Researcher: The target is a tetratricopeptide repeat-containing protein from Prevotella communis: MASIYYIDRIGKYQLACQCAEYAYNMEPDDDLNVYTYACSLYYVGRLDESLSLFLKISSKDINAIAYGEHGEGILYAKALINDSIYMMGVICQDKHQYNEAKEHFMKHLANRRRGQFSDFTKKQVMSHITSITKK

The starting nanobody, numbered sequentially, is: QVQLQESGGGLVEAGGSLRLSCLGSGLILSLDIVGWFRQAPGKEREFVASILTRGGNTNYADSVKGRFTISRDNAKNTVYLQMSSLKPEDTAVYYCAGHNIFGNEVWGQGTQVTVSS

Predicted starting complex, target first:
Amino acid sequence: MASIYYIDRIGKYQLACQCAEYAYNMEPDDDLNVYTYACSLYYVGRLDESLSLFLKISSKDINAIAYGEHGEGILYAKALINDSIYMMGVICQDKHQYNEAKEHFMKHLANRRRGQFSDFTKKQVMSHITSITKK
Amino acid sequence: QVQLQESGGGLVEAGGSLRLSCLGSGLILSLDIVGWFRQAPGKEREFVASILTRGGNTNYADSVKGRFTISRDNAKNTVYLQMSSLKPEDTAVYYCAGHNIFGNEVWGQGTQVTVSS
């Protein structure tokens, strides 16, 4: 998405969401577009729409993500799936669905392997689980 | 948030070659653009090269055009800077950096490149 690449520093989450939505509408079969749009929906508070898209990614055949038209290999696909599972945990937690949130965070941890890429640290995931357990 | 780590710097003779690597802790594709910058002692940091993580369009500073090539290997989650025909004036700390979709910058710690005559 060319406009997003030249970053409007004052740009709101709403502007980022509009750009991500445009990219998603242009190429909905590009799983990174789905992921990016889902992230932007989360930040603008559209939680059910965000959750639906992360679920779409996390339930997709890993080989279709890795080796399909827009695939970048198995490590890419694993990262996209597992970070989507993390975000589902975050969304469920925000919706006070604590059992579901904990299941997602535990699944994210169980899927982590040495050399696996993730935008989220193990410490961040454990912090979510600890917070949920204290409720 | 993805973190960036450079490698591949070192001492090389003039006319030689080096390849720098920039590895992401998370998906580099979560950044819109990744680039290389360099800073020589006592000088301001300057742009070297950039690549769009999607689509792969590249851009180069005039001082390195034709000598340096930026590339990416998304399967290895890595951006490379292939430096050829190195000159003493290329001596600098080289930084990998990028922007996410929300406009936040991410910078690596830098790797030293020293070109001897």

Modeller: Every structure and binding change here is a computational prediction, not an observation.

Researcher: Is Leu29Gly, in CDR1, likely to make the binder stickier?

Modeller: No, it is predicted to be less sticky, so the starting design remains the incumbent. Leucine rests against the target's Leu32, Glu72 and Tyr76. With glycine, no reliable binding arrangement emerges, suggesting that this side chain helps anchor the loop.

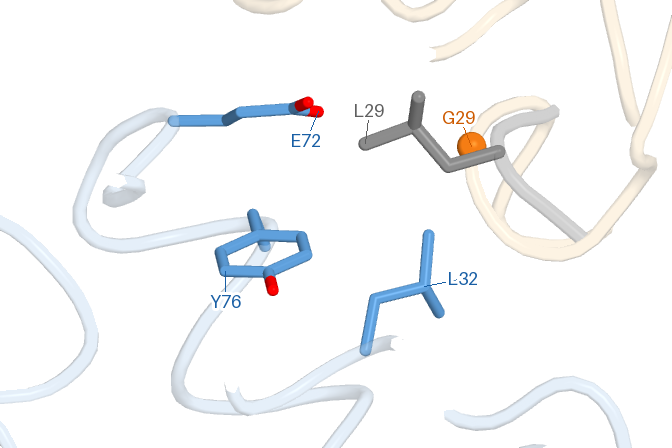
Leu29Gly, with the old side chain in gray, the new residue in orange, and target Leu32, Glu72 and Tyr76 in blue. Dashes in these pictures mark polar contacts in a single prediction; the text follows the consensus of the predictions, so the two can differ.

Researcher: Is the CDR1 mutant Asp32Glu predicted to be the better binder?

Modeller: Yes, predicted better, and it becomes the incumbent. Neither acid touches the target consistently, and binder Leu29 loses its contact with target Glu72, so the contacts don't explain the gain.

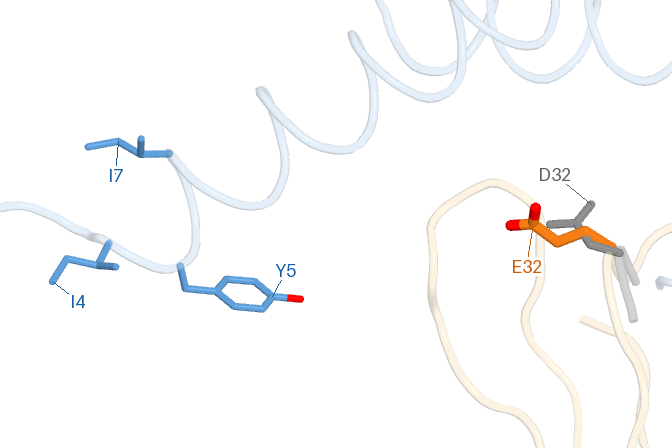
Asp32Glu with target Ile4, Tyr5 and Ile7.

Researcher: In which direction does Ser30Tyr, also in CDR1, push binding?

Modeller: Sharply upward in the prediction, so it is kept. Serine only grazes target Asp119. Tyrosine nestles among the target's Leu32, Tyr35, Leu80, Asp83 and Asp119 and hydrogen-bonds to Asp83. Its ring probably suits the hydrophobic residues while its hydroxyl satisfies the acid. Binder Leu29 also regains target Glu72, and a backbone hydrogen bond to target Asp119 is lost at binder Leu27 but gained at Val2.

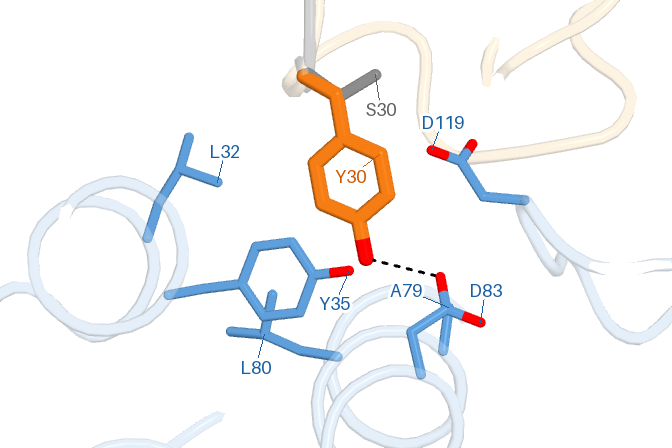
Ser30Tyr with target Leu32, Tyr35, Leu80, Asp83 and Asp119.

Researcher: I wonder whether Tyr30Arg makes this a weaker binder.

Modeller: Yes, it is predicted to be far weaker. Arginine keeps contact with target Tyr35 and forms a salt bridge with Asp119, but gives up Leu32, Leu80 and Asp83. Binder Val2 also loses its backbone bond. Pairing charges apparently cannot replace the ring's fit.

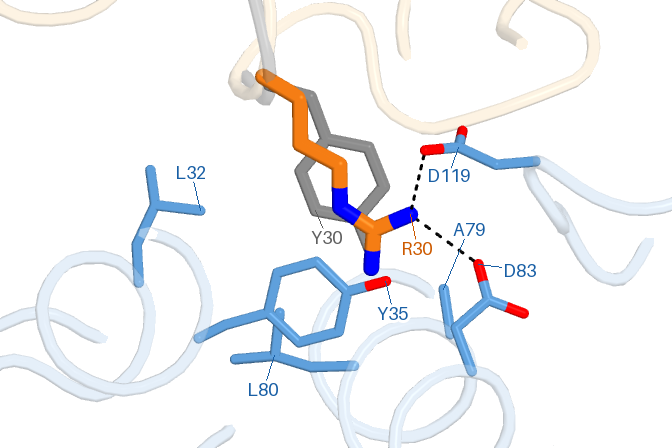
Tyr30Arg with target Tyr35, Asp83 and Asp119.

Researcher: Is Tyr30Ile likely to make the binder stickier?

Modeller: No, it is expected to be much less sticky. Of tyrosine's partners, only target Tyr35 remains. Hydrophobicity alone seems insufficient: isoleucine is shorter and has no hydroxyl to offer target Asp83.

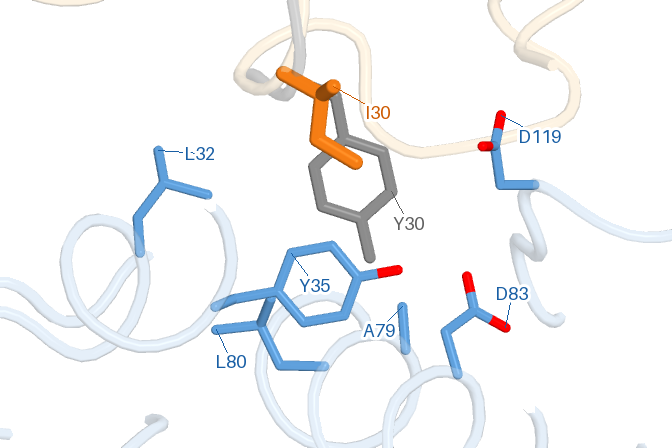
Tyr30Ile with target Leu32, Tyr35, Leu80 and Asp83.

Researcher: Is Leu29Gly/Tyr30Arg predicted to be the better binder?

Modeller: No, predicted far worse. The mutant cannot be placed on the target with confidence. It lacks both neighbouring side chains that meet target Leu32, and each mutation is already unfavorable on its own.

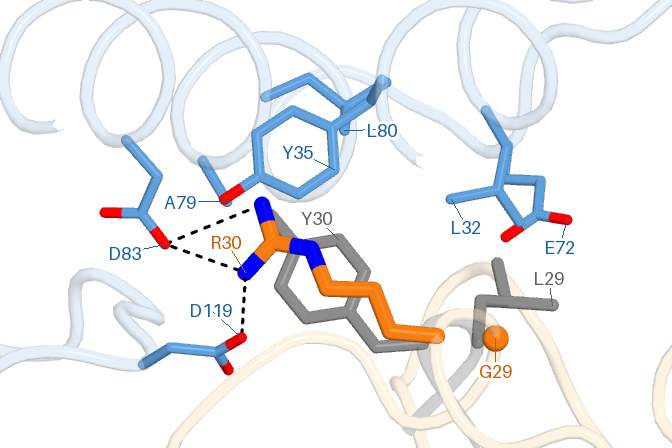
Leu29Gly/Tyr30Arg with target Leu32, Tyr35, Glu72 and Asp83.

Researcher: In which direction does Gly26Trp, in CDR1, push binding?

Modeller: Steeply downward, as modelled. Glycine just brushes the target's Phe117, Ser118 and Asp119. Tryptophan presses against these and Ala79, and hydrogen-bonds to Asp83. However, binder Gln1, Val2 and Ser25 lose their backbone hydrogen bonds to the target's Ser118 and Asp119. The added bulk probably disrupts that close backbone pairing.

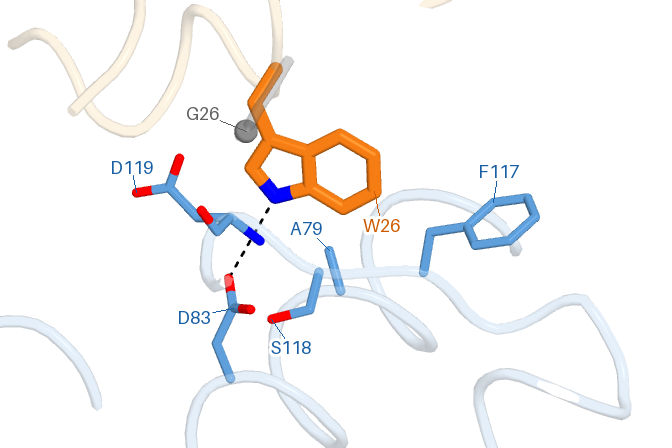
Gly26Trp with target Ala79, Asp83, Phe117, Ser118 and Asp119.

Researcher: Can you tell me whether Gly26Pro makes the binder weaker?

Modeller: Yes, much weaker in the prediction. Proline leans on target Ser118 and Asp119, and binder Gln1 gains a backbone bond to Asp119. But binder Ser25 loses its bond to target Ser118, while binder Tyr30 and Asn74 lose packing against target Leu32 and Glu72, respectively. The loop may need glycine's small size or backbone freedom.

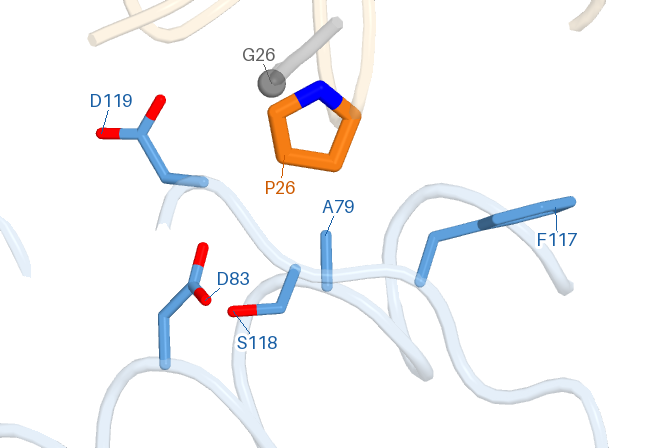
Gly26Pro with target Phe117, Ser118 and Asp119.

Researcher: Is Arg54Glu, in CDR2, likely to make the binder stickier?

Modeller: No, it is predicted to be far less sticky. Arginine forms a salt bridge with target Asp30 and lies against target Leu32. Glutamate holds no lasting contact, the binder shifts, and its Ile101 leaves target Ala16. Reversing the charge plausibly turns attraction into repulsion.

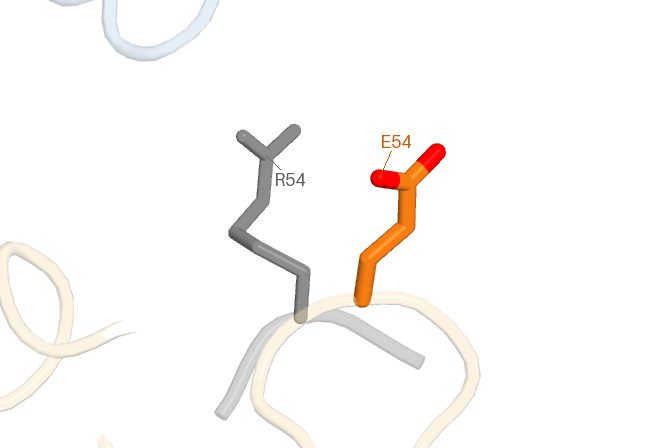
Arg54Glu, with the old binder overlaid on the new pose and no target residue close enough to draw.

Researcher: Is the CDR3 mutant Gly98Ala predicted to be the better binder?

Modeller: No, predicted far worse. Neither residue engages the target steadily, although binder Ile101 again loses target Ala16. That hardly explains so large a drop; the extra methyl might alter the shape of CDR3.

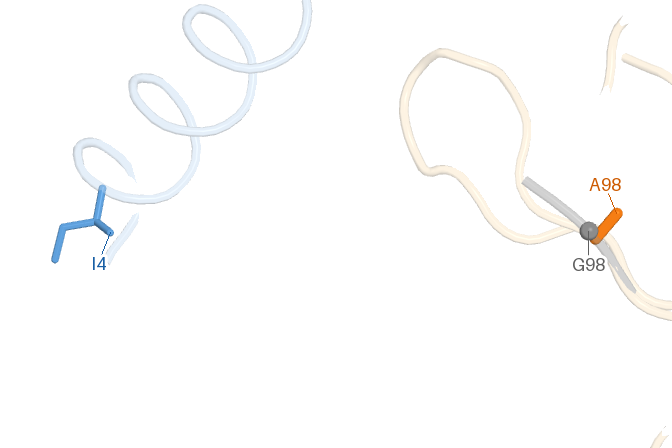
Gly98Ala with target Ile4.

Researcher: In which direction does Leu27Lys/Ile101Thr push binding?

Modeller: Strongly downward, by prediction. In the incumbent, CDR1's Leu27 sits against target Tyr76 and Ala79, and CDR3's Ile101 against target Ala16 and Thr36. The mutant has no dependable pose. Lost hydrophobic packing is a plausible cause, but neither mutation can be singled out.

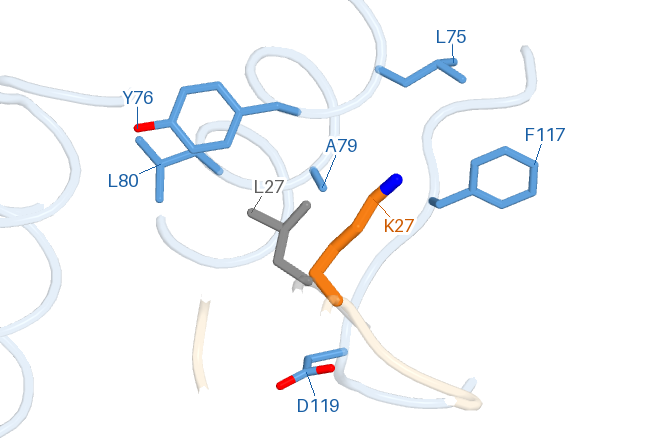
Leu27Lys with target Leu75, Tyr76, Ala79 and Phe117.

Researcher: I wonder whether His99Arg/Ile101Gln, both in CDR3, makes this a weaker binder.

Modeller: Not weaker; predicted stronger, in fact, and both mutations join the incumbent. Neither histidine nor arginine at binder position 99 makes a persistent contact. Glutamine gives up isoleucine's contact with target Ala16 but stays against Thr36 and hydrogen-bonds to its backbone. That bond may help, though the credit belongs to the pair.

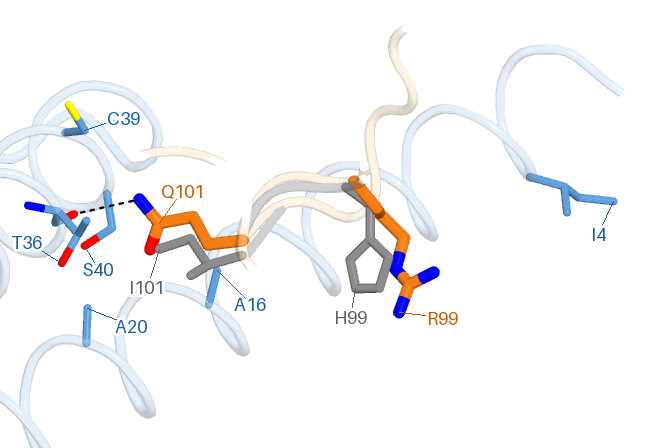
His99Arg/Ile101Gln with target Ile4, Ala16 and Thr36.

Researcher: Is Gln101Phe likely to make the binder stickier?

Modeller: No, it is expected to be less sticky. Phenylalanine covers the target's Ala16, Cys19, Ala20 and Thr36, but cannot make glutamine's hydrogen bond. Elsewhere, binder Asn104 gains a hydrogen bond to target Lys12, while binder Arg54 loses one to target Asn33. Broader packing apparently fails to repay the lost bonds.

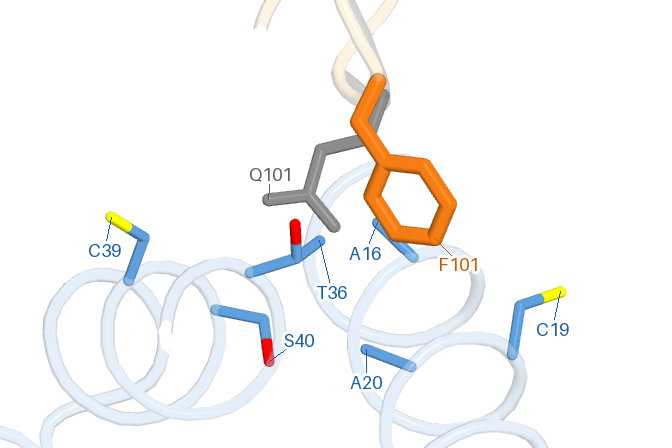
Gln101Phe with target Ala16, Cys19, Ala20 and Thr36.

Researcher: Is the CDR3 mutant Phe102His predicted to be the better binder?

Modeller: No, predicted much worse. Phenylalanine lodges among the target's helical residues Tyr13, Ala16, Cys39, Ser40 and Tyr43. Histidine keeps no stable contact, and binder Gln101 loses its bond to target Thr36. A smaller, more polar ring seems poorly suited to this largely hydrophobic patch.

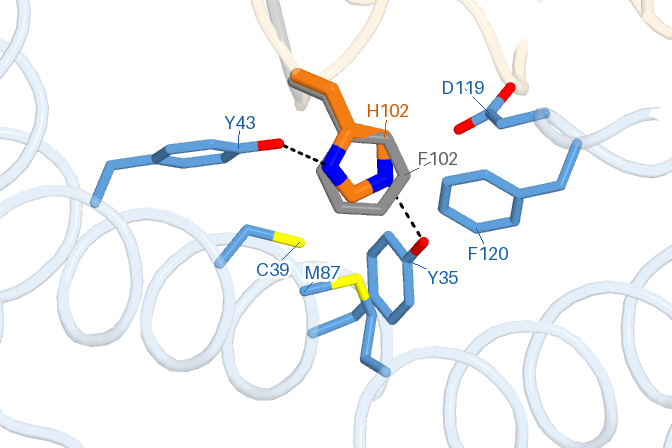
Phe102His, with the old binder overlaid on the new pose, and target Tyr35, Cys39, Tyr43 and Phe120.

Researcher: In which direction does Tyr30Gly push binding?

Modeller: Downward, as computed. Glycine loses all of tyrosine's packing and the bond to target Asp83. Binder Val2 also loses its bond to target Asp119, and binder Leu27 its contact with target Phe117. The drop is milder than with arginine or isoleucine, perhaps because a gap costs less than a poor fit, although the incumbent now differs.

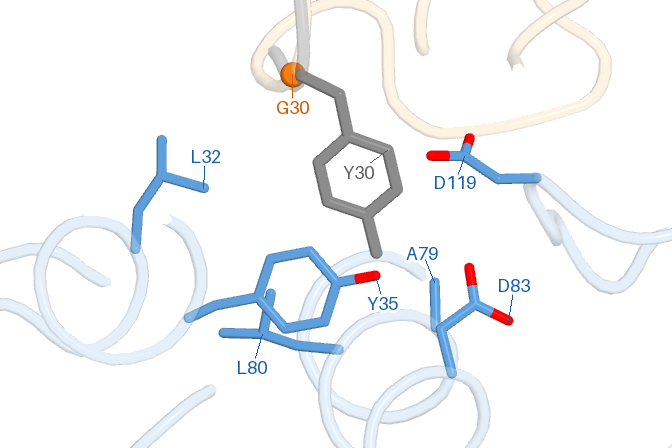
Tyr30Gly with target Leu32, Tyr35, Leu80 and Asp83.

Researcher: Can you tell me whether Phe102Met makes the binder weaker?

Modeller: Yes, it is modelled as far weaker. Methionine retains the target's Tyr13, Ala16 and Tyr43 but misses Cys39 and Ser40. Binder Arg54 and Gln101 lose their hydrogen bonds to target Asn33 and Thr36, respectively. Though hydrophobic, a flexible chain probably fills the site less well than a flat ring.

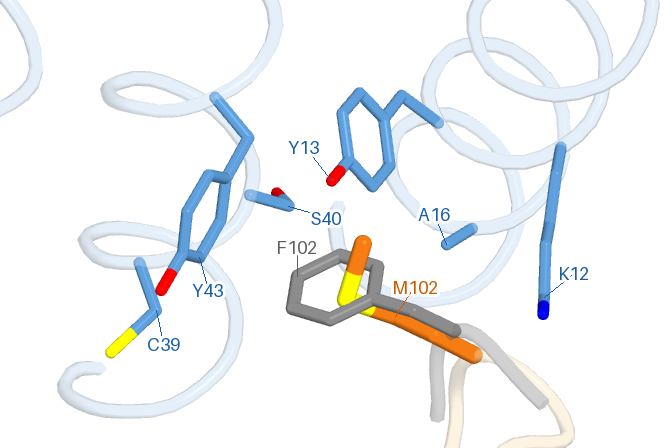
Phe102Met with target Tyr13, Ala16, Cys39, Ser40 and Tyr43.

Researcher: Is Phe102Ser likely to make the binder stickier?

Modeller: No, it is predicted to be much less sticky. Serine reaches only target Tyr13, and the same hydrogen bonds disappear as with methionine. A small polar side chain presumably leaves most of the site empty.

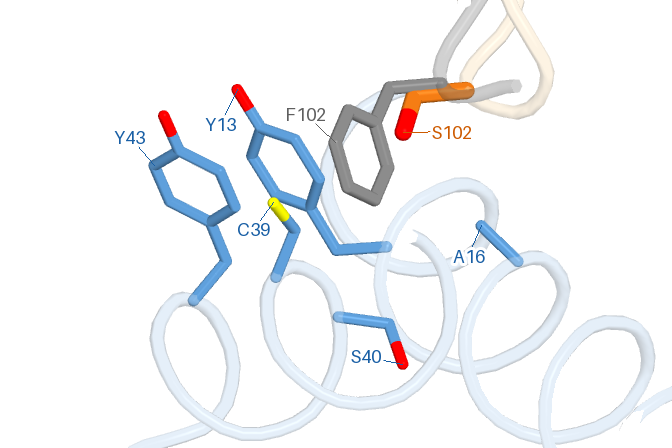
Phe102Ser with target Tyr13, Ala16 and Tyr43.

Researcher: Is Gly26Glu predicted to be the better binder?

Modeller: No, predicted far worse, so the incumbent stands. Where glycine hardly meets the target, glutamate presses against Asp119, bringing negative charges together, and binder Val2 loses its backbone bond there. Repulsion probably adds to the crowding suggested by tryptophan and proline.

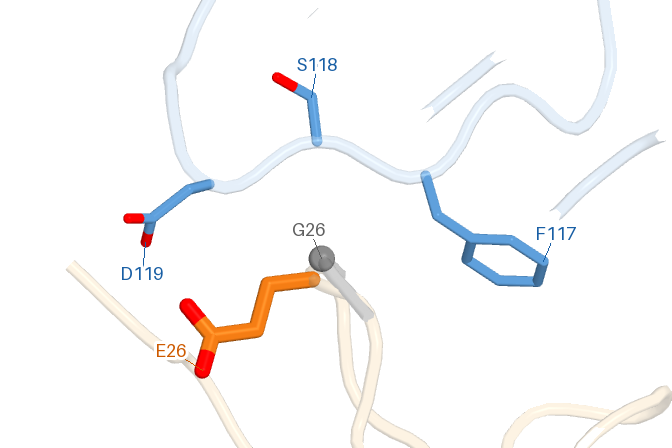
Gly26Glu with target Phe117, Ser118 and Asp119.

Researcher: Which design is best overall?

Modeller: Ser30Tyr/Asp32Glu/His99Arg/Ile101Gln, predicted to bind far better than the start, with a confidently modelled interface: QVQLQESGGGLVEAGGSLRLSCLGSGLILYLEIVGWFRQAPGKEREFVASILTRGGNTNYADSVKGRFTISRDNAKNTVYLQMSSLKPEDTAVYYCAGRNQFGNEVWGQGTQVTVSS

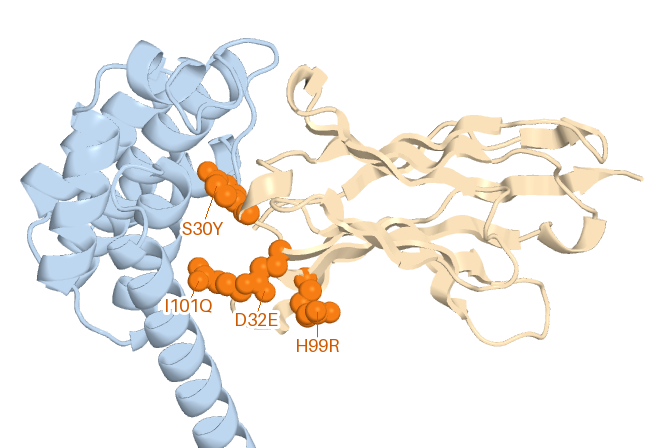
The final complex, with the target pale blue, the binder pale orange, and side chains that differ from the start as orange spheres.

Researcher: What does this target want from a binder?

Modeller: The predictions favor aromatic anchors against its helices: binder Tyr30, combining ring packing with a hydrogen bond to target Asp83, and binder Phe102, filling the patch around target Tyr13 and Tyr43. Binder Leu29, and probably Leu27, add hydrophobic packing around target Tyr76.

They also favor positive Arg54 on the binder opposite target Asp30, and hydrogen-bonding glutamine over phenylalanine at binder position 101. The binder's Glu32 is favored for unclear reasons, and its Arg99 is supported only alongside Gln101. The framework takes part too: Gln1, Val2 and Ser25 bond through their backbones to the target's Ser118 and Asp119, while binder Asn74 and Asn77 meet target Glu72 and Phe117.

The predictions argue against replacing the binder's Gly26 or Gly98, reversing its charge at 54, stripping Leu29, or trading away either aromatic anchor. Extra packing is disfavored where it comes at the cost of existing hydrogen bonds to the backbone.